# A Helical Minibinder for a Thermococcus KaiC-like Domain

The target, a KaiC-like domain-containing protein from Thermococcus: MEMNVIDIFRKEDFSGSTVSIIYDAYSSAWQISLLLLRYGLENGYFGIVSNYTIPLNAFMRKAGTVGLNVIEALKNGEMAIIDLFGSRYLSREDIPNVFYLDKVEPETLNPKIERIYTTNLKEYLSEKPALRLIYTLDGASLMLGEDNTLKLLNQTLASRSIELPNSTLILAINQDVVSRRFVAWVASISDYVILARSRLDEDGPREFLYLITAPYEEFEPTAYSFRVTKDKGIEKLKVRKISP

The starting minibinder, 73 residues long: DDEEILEAEIFIEQLQETAANLQEQTDAAKKAGESQWLVNRLQFFHRAVDKLISELQAALKEAKARRARRRAQ

The site combined a target helix, running from Arg180 to Ile189, with neighbouring strands and loops. The strands offered nonpolar surface at Phe208, Tyr210 and Ile212, alongside several arginines. The binder laid two helices across this surface, and residues numbered above 73 always belong to the target. All structures and binding effects described here were computed, and none were measured.

## The nonpolar surface and the target helix

Trial 1 combined F11W in the binder's first helix with F45V in its second, and predicted binding was much stronger. Trp11 kept the phenylalanine's contacts with target Phe208, Tyr210 and Ile242 but lost Tyr224. Val45 touched only Ala187, giving up Val193 and Thr213, while binder Asn21 gained hydrogen bonds to Arg180. The smaller valine may have relieved crowding, but neither swap could be credited alone. Both were carried forward in the working design.

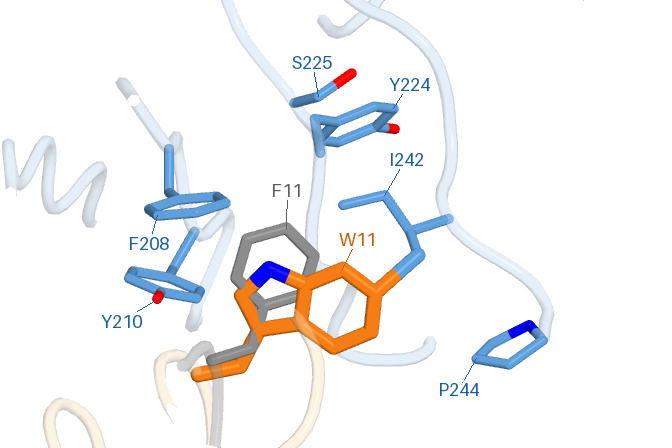
F11W near target Phe208, Tyr210 and Ile242, with the old side chain in gray, the new one in orange and target residues in blue. These views use one predicted model apiece and draw its polar contacts as dashes; the text goes by what most predictions agree on, which may be fewer bonds.

In trial 2, N21Q in the first helix brought a large predicted loss. Asn21 had hydrogen-bonded to both the backbone and the side chain of target Arg180, whereas the glutamine variant could not be placed reliably. An extra methylene probably carried the amide beyond its partners, and Asn21 stayed.

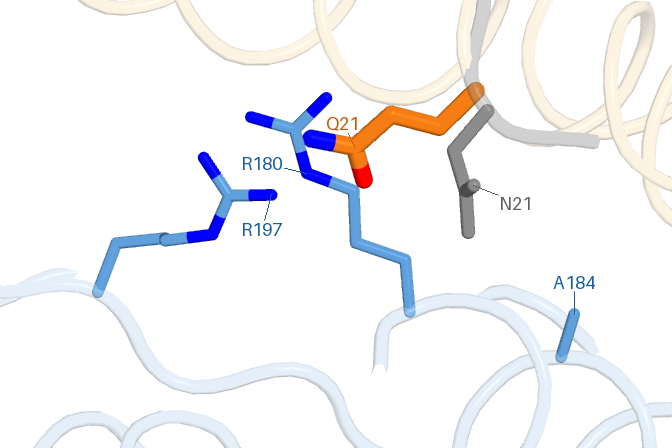
N21Q beside target Arg180, Ala184 and Arg197.

## Polar edges

Trial 3, E55K in the second helix, left predicted binding about the same. Glu55 had sat near the like charge of target Glu220, and lysine replaced that arrangement with a hydrogen bond to the Pro221 backbone. Water may have screened the repulsion, leaving little to gain. The swap was not kept.

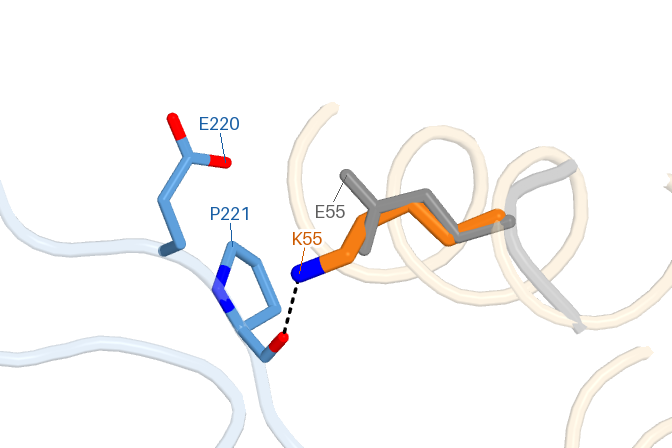
E55K beside target Glu220 and Pro221.

Q25Y, late in the first helix, was expected to hurt greatly in trial 4 and was dropped. Tyrosine lay against target Arg181 and Ala184, as glutamine had. However, binder Asn21 lost its bond to the Arg180 backbone and Glu34 left Trp185, suggesting that the bulky ring disturbed its neighbours' fit.

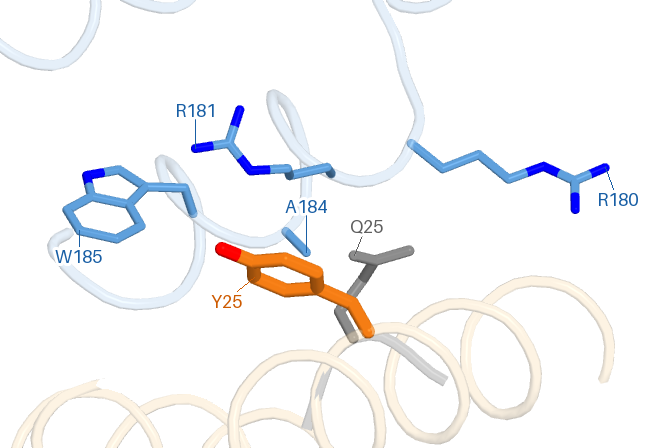
Q25Y among target Arg180, Arg181, Ala184 and Trp185.

Trial 5 paired E4M, near the binder's amino terminus, with R41N in the second helix, and predicted binding was far weaker. Glu4 had no lasting partner, but Arg41 had hydrogen-bonded to the backbones of target Ser188 and Ser190. The variant gave no dependable model of the complex. Asparagine was plausibly too short to replace arginine, although the methionine could have contributed. Neither swap was retained.

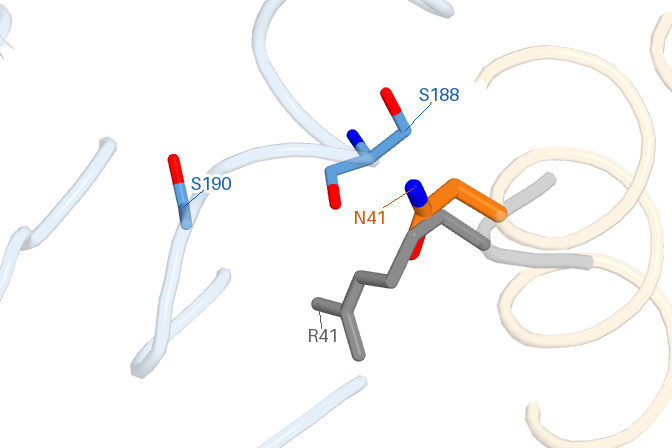
R41N beside target Ser188 and Ser190.

## Along the strands and their borders

Trial 6 introduced A48Q in the second helix, with no appreciable predicted effect. Glutamine preserved alanine's contact with target Ile212 and also reached Thr213. The position apparently had room for a longer side chain without needing one, and Ala48 remained.

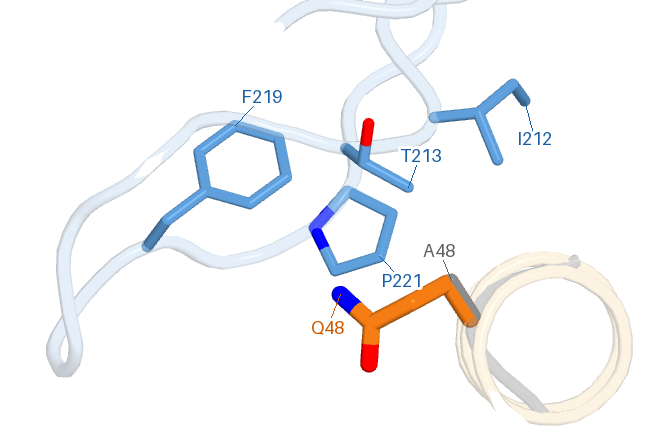
A48Q near target Ile212, Thr213 and Pro221.

Predicted binding also held level with E3D, at the start of the first helix, in trial 7. The shorter acid kept the salt bridge to target Arg206 and no longer approached the like charge of Asp203, while binder Leu52 lost touch with Tyr210. Either acid seemed adequate, and the working design kept glutamate.

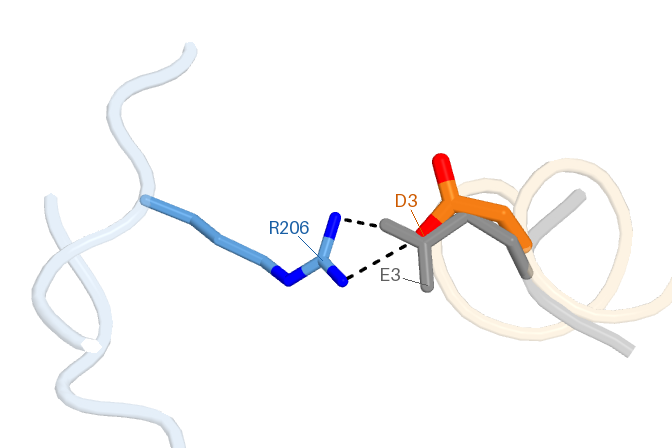
E3D beside target Arg206.

Trial 8 put A48Q and E55K together, and the prediction was essentially unchanged. Gln48 added contact with target Thr213 and a hydrogen bond to the Ile212 backbone, and Lys55 again bonded to the Pro221 backbone. Such bonds may merely replace those that polar groups make with water. The pair was set aside.

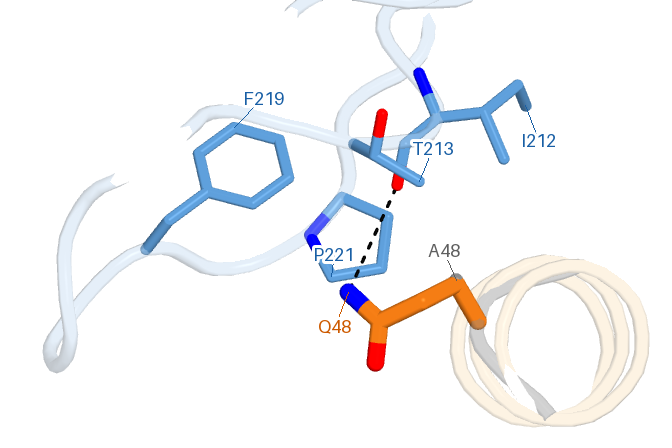
A48Q, from the paired swaps, near target Ile212, Thr213 and Phe219.

In trial 9, Q14F in the first helix produced neither a predicted gain nor a loss. Gln14 had rested on target Arg197 and hydrogen-bonded to Tyr210, whereas the ring spread across Arg197, Arg199, Phe208 and Tyr210. Broader packing perhaps balanced the loss of that bond and of binder Thr18's contact with Leu195. Glutamine stayed.

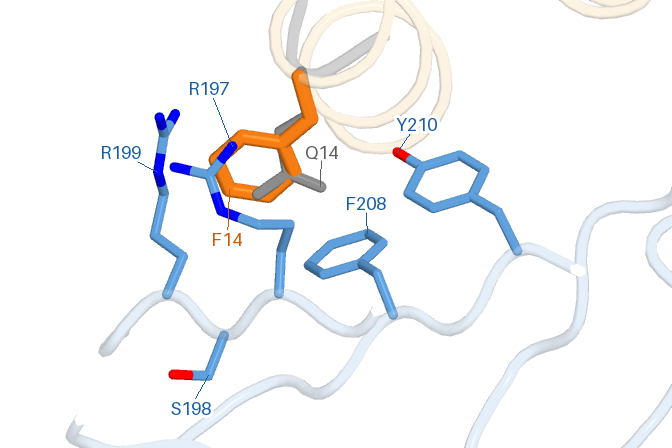
Q14F among target Arg197, Arg199, Phe208 and Tyr210.

L22F, also in the first helix, was predicted to be neutral in trial 10 and was not adopted. Leucine had only grazed target Ala184, while phenylalanine settled against both Ala184 and Ala187. Covering more of the target helix here appeared to offer little.

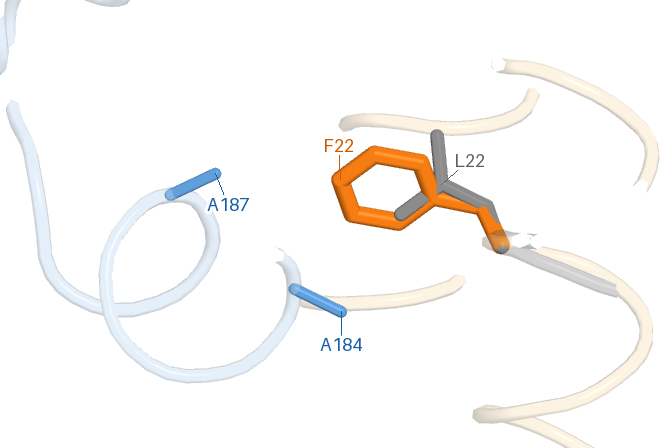
L22F beside target Ala184 and Ala187.

## Charged side chains around the site

Trial 11 made the second-helix swaps K51Y and A63Y, which together were expected to hurt. Tyr51 exchanged lysine's salt bridge with target Glu220 for a hydrogen bond and packing against Glu220 and Pro221. Tyr63 reached Pro244, where alanine had made no consistent contact. The lost charge pair was a plausible cause, though neither swap was tested alone, and both were discarded.

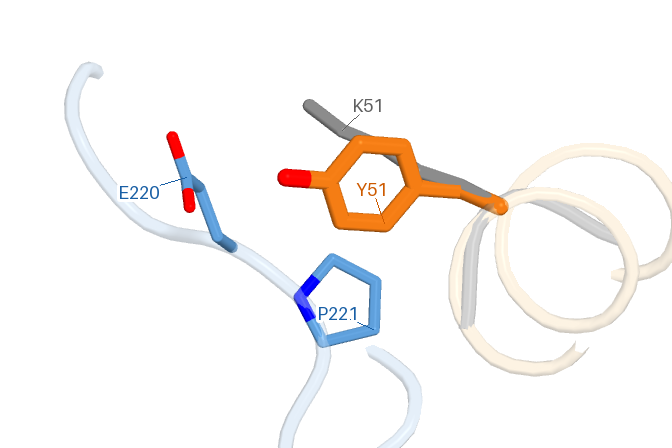
K51Y beside target Glu220 and Pro221.

With E13Y in trial 12, predicted binding fell sharply. Glu13, in the first helix, had formed a salt bridge with target Arg199, but tyrosine found no stable partner. Binder Asn21 also lost a hydrogen bond to Arg180. The acid, which was retained, probably helped to hold this helix in place.

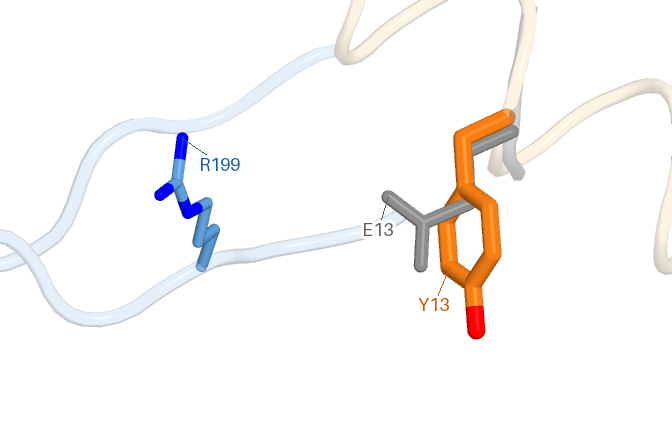
E13Y beside target Arg199.

Trial 13 tested R41K, and predicted binding was weaker. Lysine kept the charge and still touched target Ser188, but the backbone hydrogen bonds to Ser188 and Ser190 disappeared. Consistent with the asparagine variant, this suggested a need for arginine's reach and its broad hydrogen-bonding group. Arg41 stayed.

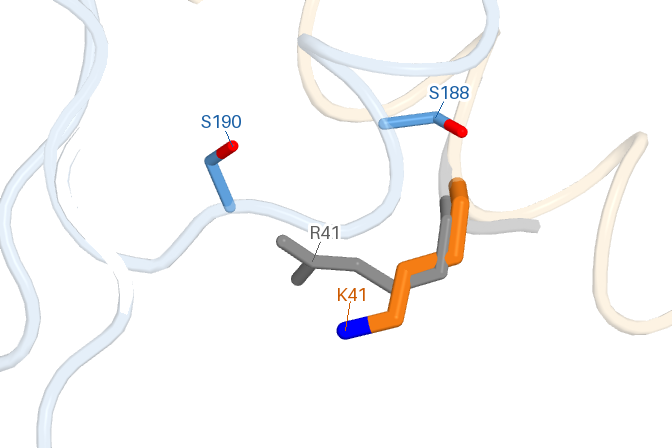
R41K beside target Ser188 and Ser190.

## Around Tyr210 and the target's tail

Trial 14, W11S, gave a large predicted gain. Serine gave up tryptophan's packing against target Phe208 and Ile242, but stayed against Tyr210 and hydrogen-bonded to it. Nearby, binder Glu4 gained a salt bridge to Arg240, Glu7 reached Ile242 and Ala8 met Pro244, although Glu7 lost its bridge to Arg206 and Asn21 its bond to the Arg180 backbone. Removing bulk may have let the first helix settle against the target's tail. Ser11 entered the working design.

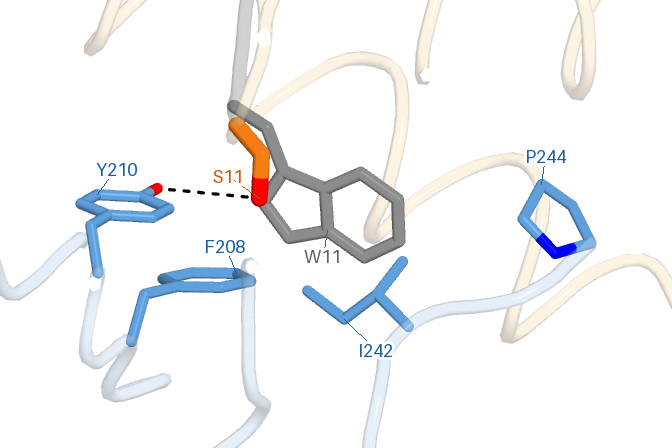
W11S among target Phe208, Tyr210, Ile242 and Pro244.

Trial 15 combined Q14F with D50E, and predicted binding barely moved. Phe14 again traded hydrogen bonds, now to target Tyr210 and the Ser198 backbone, for wider packing, in what looked like an even exchange. Neither acid at position 50 of the second helix engaged the target steadily. The swaps were not kept.

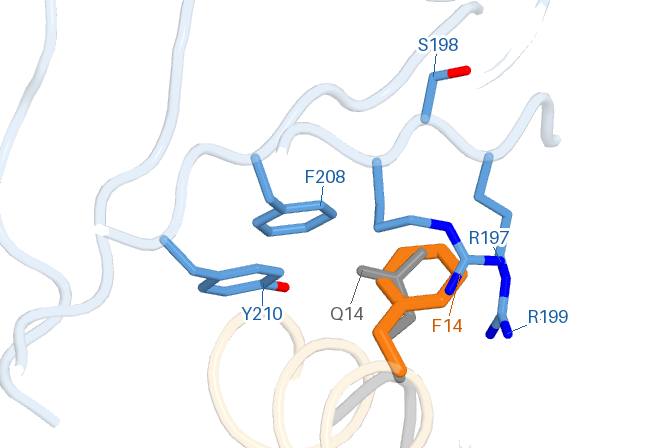
Q14F near target Arg197, Ser198, Phe208 and Tyr210.

E4D and R66E, near opposite ends of the binder chain, made little predicted difference in trial 16. Asp4 preserved the salt bridge to target Arg240 and the contact with Pro244, while Glu66 lost arginine's hydrogen bond to the Pro244 backbone. That bond seemed dispensable in this pairing, and the working design stood.

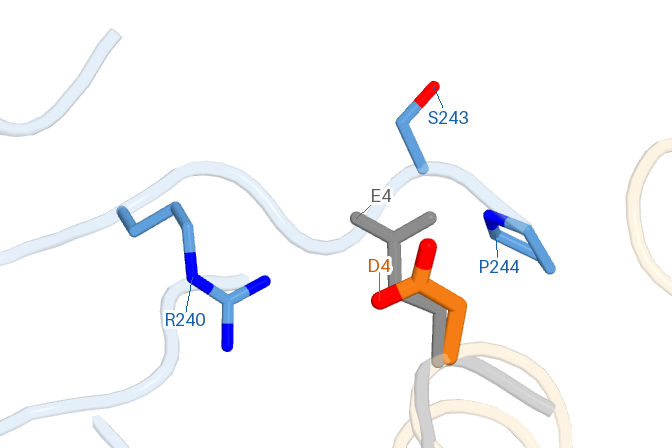
E4D near target Arg240, Ser243 and Pro244.

In trial 17, L15D in the first helix and E34D in the connecting loop caused a large predicted loss. Asp15 put a charge against target Tyr210, where leucine had supplied nonpolar surface, and Asp34 only brushed Trp185, on which glutamate had rested. Binder Glu4 and Ala8 also lost their hold on the tail. Partly burying an acid was probably costly, but the two effects were not separated. Both swaps were rejected.

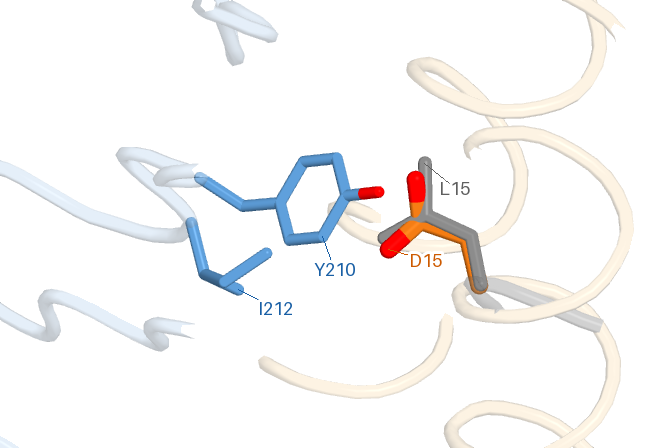
L15D beside target Tyr210 and Ile212.

## The interface as a whole

The best design was the one from trial 14. It differed from the start by F11S and F45V, and its predicted binding was far stronger, with a confidently modelled interface.

Its sequence: DDEEILEAEISIEQLQETAANLQEQTDAAKKAGESQWLVNRLQFVHRAVDKLISELQAALKEAKARRARRRAQ

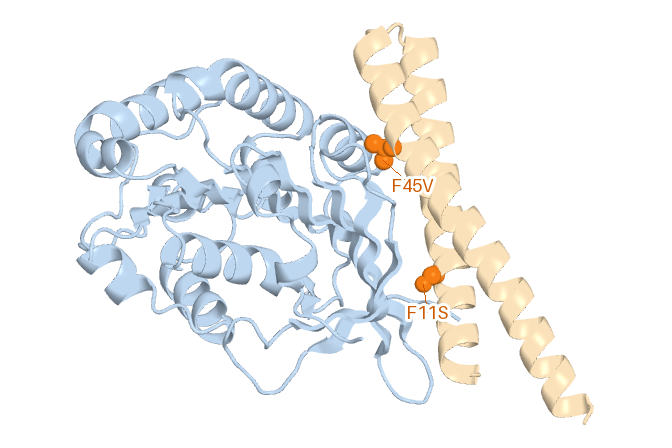
The final complex, with the target in pale blue, the binder in pale orange and the changed side chains, Ser11 and Val45, as orange spheres.

The predictions favored a small polar residue over tryptophan at binder position 11, facing target Tyr210. They also favored an acid at 13 for Arg199, a short amide at 21 for Arg180, glutamine at 25 against the target helix, and arginine at 41 for the Ser188 and Ser190 backbones. Support for valine at 45, leucine at 15, glutamate at 34 and lysine at 51 was less direct, since it came only from paired swaps.

Larger side chains at 14, 22 and 48 and a charge reversal at 55 offered no predicted advantage. The changes to avoid, according to the predictions, were tyrosine at 13 or 25, a longer amide at 21, a shorter side chain at 41 and probably an acid at 15.